Student: The target is a C_GCAxxG_C_C family protein from a Clostridiales bacterium.

Target sequence: MENYRKQKAIELFKQGYNCTQAILLAYCDLVDLDEKIAFKISTGFGGGIAKLGKTCGAINAAVMLISLRYAGTEKTDLDSKNKVIEMTRNFIVEFSRNHKGINCAELLTEETDKRYTMHSEKCVNIIDEVCELLKL

Starting minibinder sequence: NQDALLVRYQADGSVDYLEFVERNGSPEAAAIAREEAKIDLEWLLERGQREGDEESIAIVRERMARIN

Structure prediction before any mutation:
Amino acid sequence: MENYRKQKAIELFKQGYNCTQAILLAYCDLVDLDEKIAFKISTGFGGGIAKLGKTCGAINAAVMLISLRYAGTEKTDLDSKNKVIEMTRNFIVEFSRNHKGINCAELLTEETDKRYTMHSEKCVNIIDEVCELLKL
Amino acid sequence: NQDALLVRYQADGSVDYLEFVERNGSPEAAAIAREEAKIDLEWLLERGQREGDEESIAIVRERMARIN
Repeated sequence: MENYRKQKAIELFKQGYNCTQAILLAYCDLVDLDEKIAFKISTGFGGGIAKLGKTCGAINAAVMLISLRYAGTEKTDLDSKNKVIEMTRNFIVEFSRNHKGINCAELLTEETDKRYTMHSEKCVNIIDEVCELLKL
Repeated sequence: NQDALLVRYQADGSVDYLEFVERNGSPEAAAIAREEAKIDLEWLLERGQREGDEESIAIVRERMARIN
């Protein structure tokens, strides 16, 4: 099925939501996450954690969604914990195959010529890719 | 100066995102994004001033003038 949630995330991002907010809001009902909680918990992750260019907010949103979807609630449930860690590792490895790294600053400088530009349009492509890789 | 490179990234990112929202979002979203960009640049300027980082101050002031 074509990814309606991907399109919603991209539209929210265009309307000023940060990339973490955009993805969590687009997927929150699928993982039984209250919409207001999704908005609040994601607020600090924009721009690579507080706009500092660290871990990409779209990647952070994906990791949170994988955890919400598959994690158990008991510390002794090692099977669900290990599954979430493995899924998260596989997601990051697949994303990294075509990128210099997972930090927002690194992703914005992937241009092949000397004239790097800071384009939020690249974040649209990142959101697209993250949503396509995300198997919930 | 790696601190100045990070400041340039942060300032350029704030301005670019404002311009992206201005092109793609509603006028209301753009107004909010503009206020956010101003707050971001003010924070970066104050940090540069506190640290005595003249290169960072110059970068941030140039970007503030752009979004005026």

All structures and effects of substitutions here are computed predictions, not measurements.

Binder A29, in helix 2, rests against target Q15. Is the A29->Q mutant predicted to bind more strongly or more weakly than the starting design, our incumbent?

Tutor: Much more weakly. The mutant has no reliable placement on the target. Glutamine may be hard to fit where alanine sits in this pose.

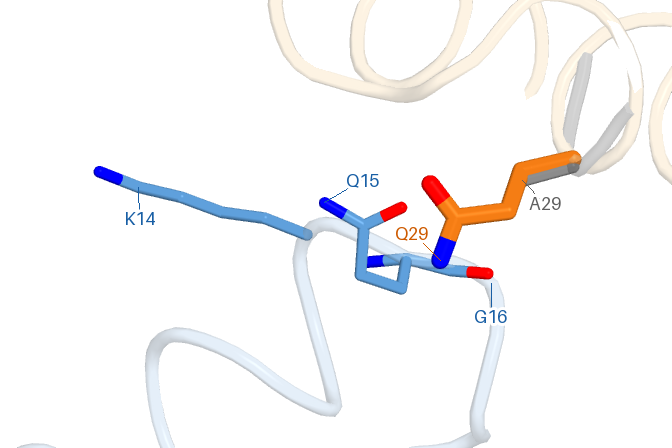
A29->Q is overlaid on the earlier pose near target K14, Q15 and G16, with the old side chain gray, the new one orange and target residues blue. Dashes in these pictures mark polar contacts in a single prediction; some don't hold up in repeat predictions, and the text doesn't count them.

Student: Binder F20, in helix 1, lies against target F13, K14, S120, E121 and V124. Does F20->I give the target a stronger predicted partner?

Tutor: No, a far weaker one, with no dependable pose. In this setting, the smaller, branched isoleucine probably cannot cover the patch the ring spans.

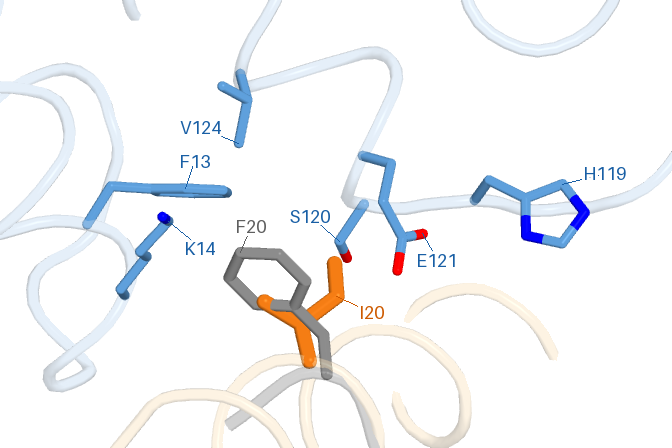
F20->I is overlaid on the earlier pose near target F13, K14, S120, E121 and V124.

Student: Binder Q10, in helix 1, grazes target K51 and L52. Is Q10->E expected to increase affinity?

Tutor: No, essentially no change is expected. Glutamate grazes the same residues, perhaps too loosely to profit from the lysine's positive charge.

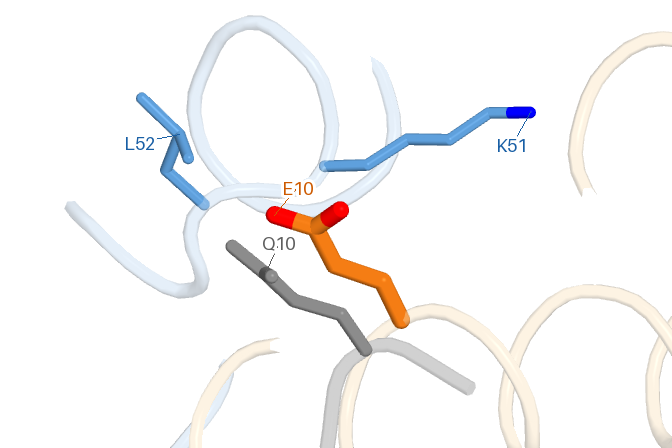
Q10->E is shown beside target K51 and L52.

Student: Binder D12, in helix 1, brushes target M118, and binder A29 meets target Q15. Would dropping D12->E + A29->L mean missing a better binder?

Tutor: No, predicted binding declines sharply, and the pose is uncertain. Both side chains grow, but this mutant alone cannot show which is responsible.

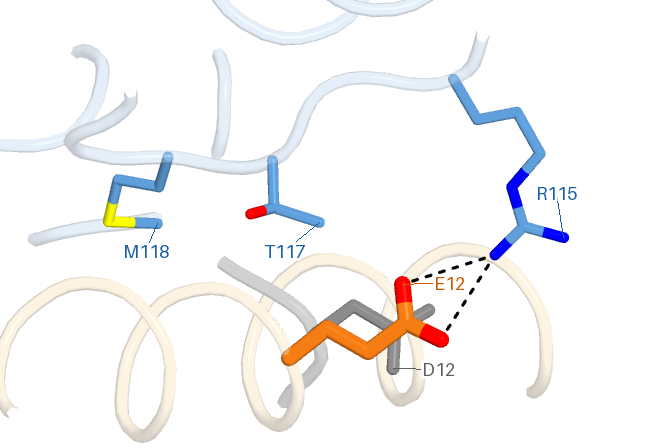
D12->E is shown near target R115, T117 and M118.

Student: Back at binder F20, on the patch around target F13 and V124, what is the predicted effect of F20->Y?

Tutor: Negative. No convincing pose emerges. Tyrosine keeps the ring, but its hydroxyl may lack room or a hydrogen-bonding partner.

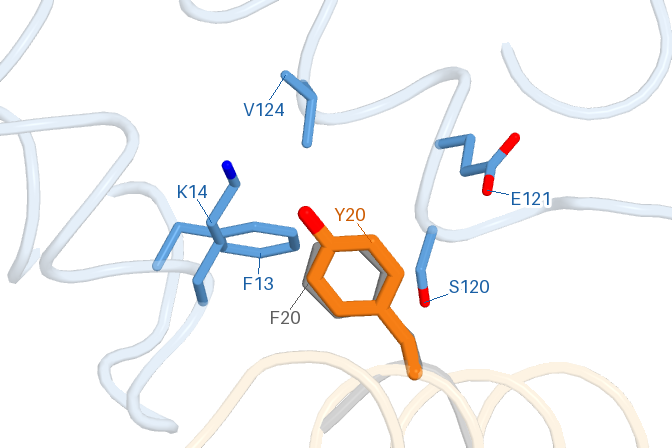
F20->Y is shown among target F13, K14, S120, E121 and V124.

Student: Binder Y9, in helix 1, contacts target G53, A105 and M118. Is the Y9->R mutant modelled as stronger or weaker?

Tutor: Neither, about on par with the incumbent. Arginine only skims target Y116, which suggests the tyrosine's packing is dispensable.

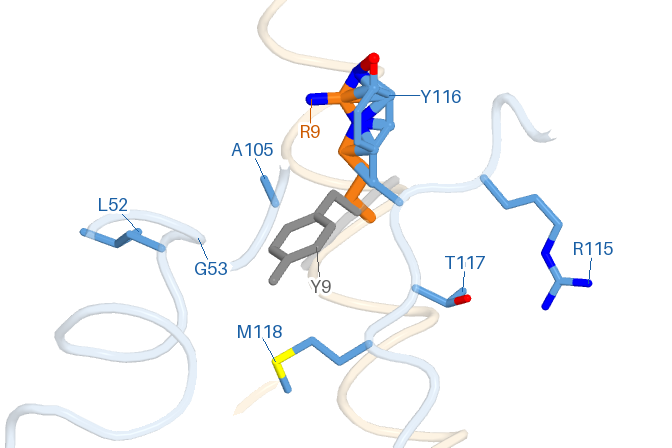
Y9->R is shown near target G53, A105, Y116 and M118.

Student: Binder D16, in helix 1, touches target M118 and hydrogen-bonds to the side chain and backbone of target S120, though the like-charged target E121 is close. Does D16->I make a stronger predicted partner?

Tutor: No, a much weaker one, without a settled pose. Isoleucine's side chain cannot form hydrogen bonds, a loss that probably outweighs any relief from charge repulsion.

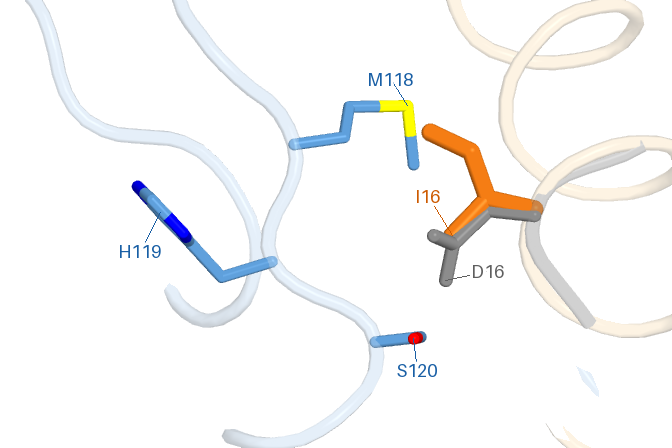
D16->I is shown beside target M118, H119 and S120.

Student: Is D16->Y, replacing that same aspartate at target M118 and S120, expected to increase affinity?

Tutor: No, a decrease is expected, and the placement is unreliable. Tyrosine can hydrogen-bond, but its hydroxyl probably reaches too far to stand in for the short aspartate.

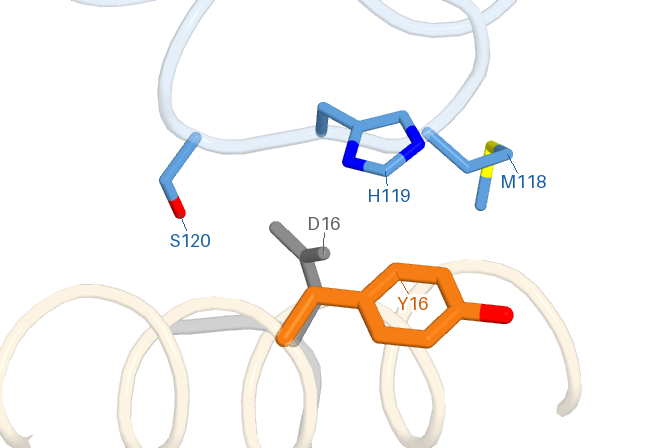
D16->Y is shown beside target M118, H119 and S120.

Student: A29->L alone replaces the binder alanine against target Q15. Would skipping it mean missing a better binder?

Tutor: No, computed binding falls steeply, with no trustworthy pose. Leucine is thus damaging even without D12->E. Like glutamine, it may crowd this spot.

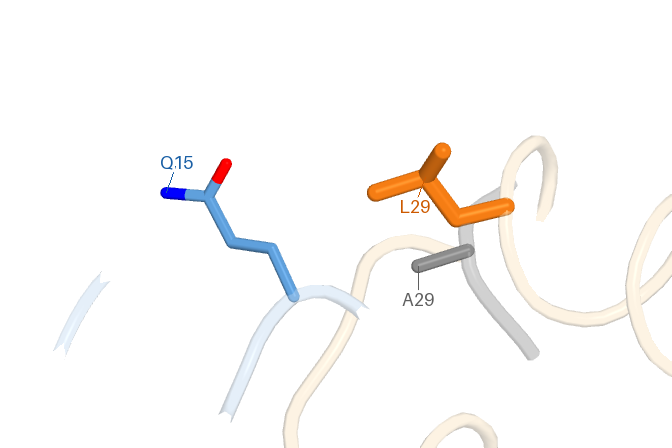
A29->L is shown beside target Q15.

Student: Returning to binder Y9, against target G53, A105 and M118, what is the predicted effect of Y9->M?

Tutor: Neutral. Methionine contacts target A105, T109, Y116 and M118. Binder L5 also reaches target Y116, and binder E36 gains a salt bridge to target K51. The flexible, nonpolar replacement seems to trade one set of contacts for a comparable one.

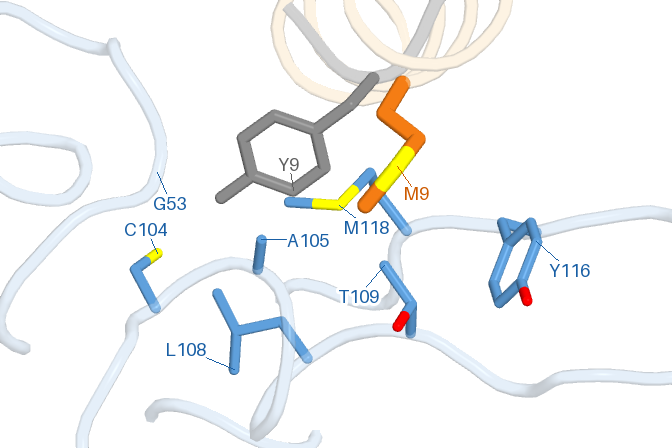
Y9->M is shown near target G53, A105, T109, Y116 and M118.

Student: Binder G25, in a loop, lightly touches target K14 and Q15, while binder D40, in helix 2, packs against target K51 in a salt bridge. Is G25->L + D40->H predicted to be stronger or weaker?

Tutor: Far weaker, with no clear pose. Losing glycine's flexibility or aspartate's negative charge could each hurt, and this mutant does not separate them.

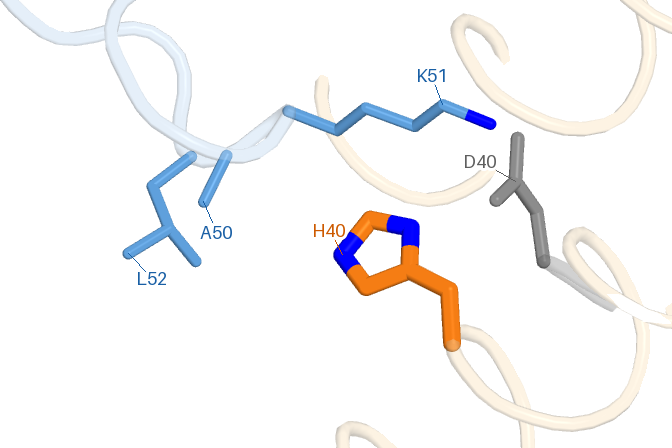
D40->H is shown near target A50, K51 and L52.

Student: Binder Y17, in helix 1, rests on target F13 and G16 and hydrogen-bonds to their backbones and that of target Y17. Does Y17->L give a stronger predicted partner?

Tutor: No, an equivalent one. Leucine meets target H119 instead. Binder Y9 leaves target G53, A105 and M118 for Y116, while binder Q10 gains contact with target K51 and a hydrogen bond to the target A50 backbone. These gains may offset the losses.

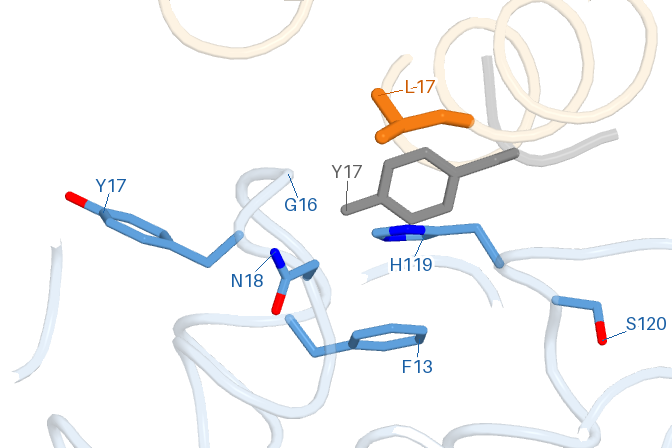
Y17->L is shown near target F13, G16, Y17 and H119.

Student: Binder S26, in the loop, hydrogen-bonds through its backbone to target Q15. Is S26->T expected to increase affinity?

Tutor: No, it is expected to stay about level. Threonine keeps that bond, presumably because it does not involve the side chain.

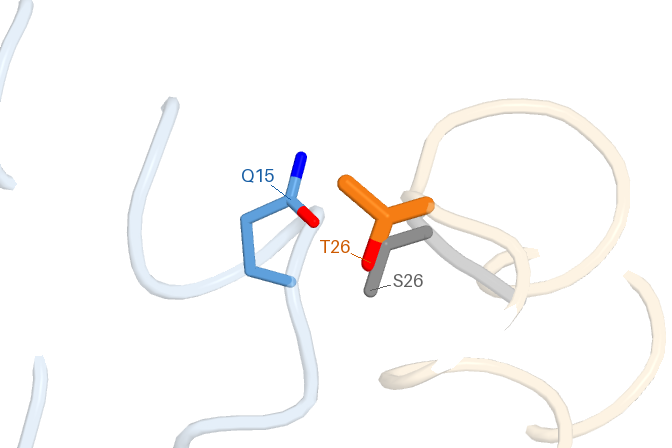
S26->T is shown beside target Q15.

Student: G25->D replaces the binder glycine that brushes target K14 and Q15. Would leaving it out mean missing a better binder?

Tutor: No, predicted binding drops greatly, and the pose is unresolved. Such light contacts do not explain this. Since the mutant carrying G25->L also suffers, the loop may need a backbone shape that glycine adopts most easily.

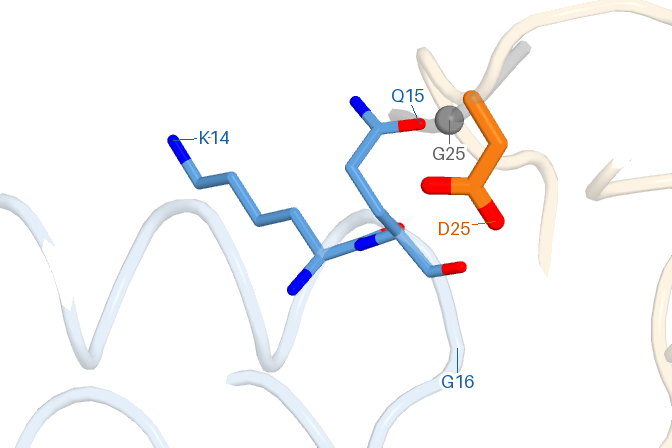
G25->D is overlaid on the earlier pose near target K14, Q15 and G16.

Student: Binder G13, in helix 1, scarcely reaches target M118. What is the predicted effect of G13->R?

Tutor: Positive. Arginine lies against target L108 and M118. Its long side chain probably fills space that glycine leaves empty, and it may also steady the helix. This mutant replaces the starting design as the incumbent.

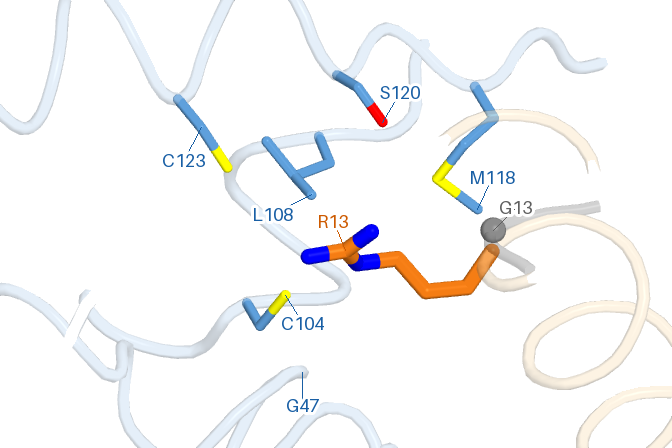
G13->R is shown near target G47, L108, M118 and S120.

Student: Binder Y17 still touches target F13 and G16 and bonds to the backbones of target F13, G16 and Y17. Is Y17->K predicted to be stronger or weaker than the new incumbent?

Tutor: Stronger. Lysine keeps the packing and the hydrogen bond to the target Y17 backbone. Its carbon chain may replace the ring's surface while its amine suits a backbone carbonyl. The incumbent now carries G13->R + Y17->K.

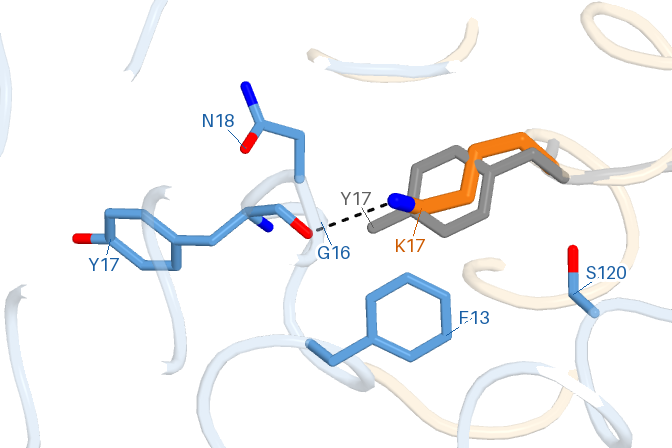
Y17->K is shown near target F13, G16, Y17 and N18.

Student: Binder Y9 now contacts target G53, A105, Y116 and M118. Does Y9->K give a stronger predicted partner?

Tutor: No, a comparable one, so tyrosine stays. Lysine finds no lasting contact. Binder R13 gains packing with target H119 and binder D16 bonds to that residue's backbone, while binder R23 loses its salt bridge to target E121. The neighbors may be compensating.

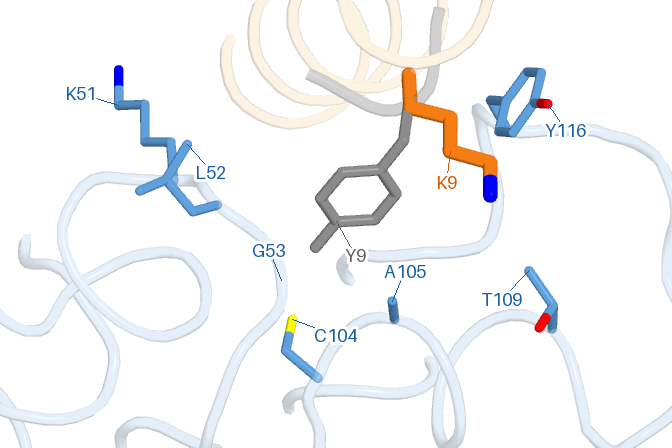
Y9->K is shown near target G53, A105, T109 and Y116.

Student: In the incumbent, binder R13 rests on target L108 and M118 and hydrogen-bonds to target S120. Is R13->A expected to increase affinity?

Tutor: No, a decrease is expected, so arginine stays. Alanine touches target K51 and M118. Binder Y9 loses target G53 and A105, and binder D16 loses its bond to the target S120 backbone. Binder K17 bonds to the target G16 backbone and, along with binder F20, reaches target H119, but this apparently cannot make up for arginine's reach.

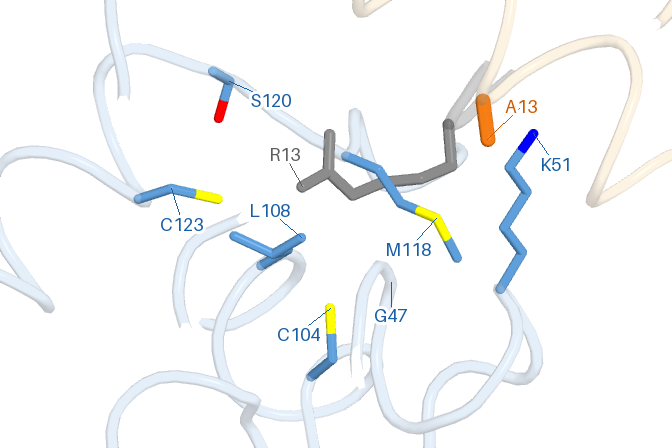
R13->A is shown near target K51, L108, M118 and S120.

Student: Binder F20 still covers target F13, K14, S120, E121 and V124, and binder A29 meets target Q15. Would dropping F20->I + A29->D mean missing a better binder?

Tutor: Yes, keep it; it is predicted to bind better and becomes the incumbent. The pose shifts, with binder I20 against target K14 and S120 and binder D29 against target Q15. Binder Y9 gains target C104, L108 and T109, while the earlier hydrogen bonds from binder D16 to target S120 and from binder S26 to target Q15 are lost.

The shift may accommodate a smaller residue at 20 and a larger one at 29. Neither substitution can take the credit: F20->I alone is very harmful in the starting design, A29->D never appears alone, and binder R13 and K17 are now present.

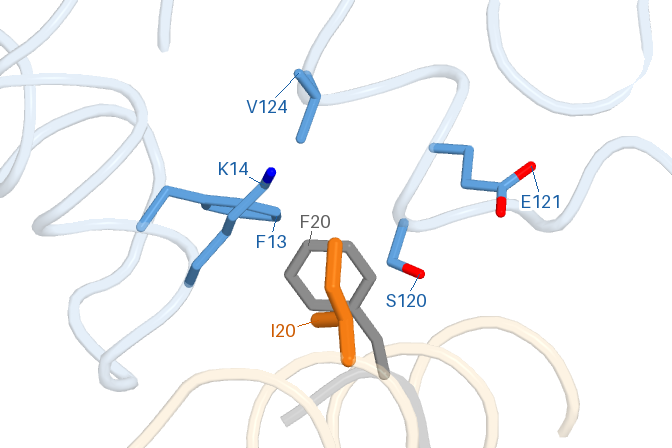
F20->I is shown among target F13, K14, S120, E121 and V124.

Student: Which design is best overall?

Tutor: The one carrying G13->R + Y17->K + F20->I + A29->D. It is predicted to bind far better than the start, with a confidently modelled interface.

Final sequence: NQDALLVRYQADRSVDKLEIVERNGSPEDAAIAREEAKIDLEWLLERGQREGDEESIAIVRERMARIN

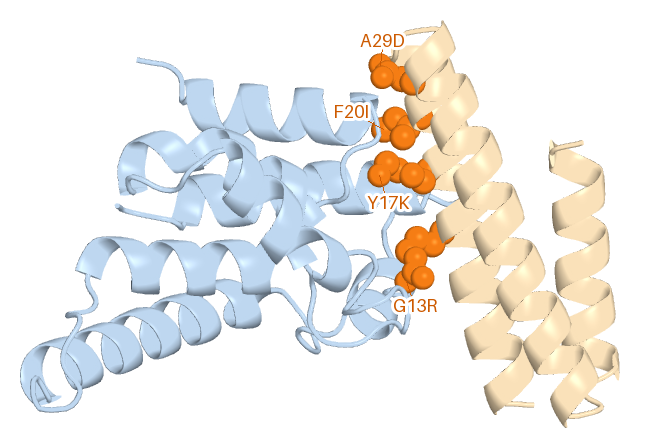
The whole final complex shows the target in pale blue and the binder in pale orange, with side chains that differ from the start as orange spheres.

Student: What does this target want from a binder?

Tutor: The predictions favor long side chains with hydrogen-bond donors at binder positions 13 and 17 of helix 1. In the final pose, binder R13 lies against target G47, K51, L108 and H119 and bonds to the G47 and K51 backbones. Binder K17 crosses target F13 and G16 to reach the target Y17 backbone. Between them, aspartate is favored at 16, where it ends up against target M118 and H119, bonding to the H119 backbone and, through its own backbone, to target S120.

Binder positions 20 and 29 depend on context: phenylalanine and alanine are favored in the starting pose, isoleucine and aspartate together in the shifted one. In helix 2, binder D40 pairs with target K51 and binder W43 rests on target L52, though neither contribution is isolated. Binder positions 9, 10 and 26 tolerate the substitutions tried without gain.

The predictions argue against isoleucine or tyrosine at 16, tyrosine or an unaccompanied isoleucine at 20 in the starting design, glutamine or leucine at 29, and replacing the loop glycine at 25.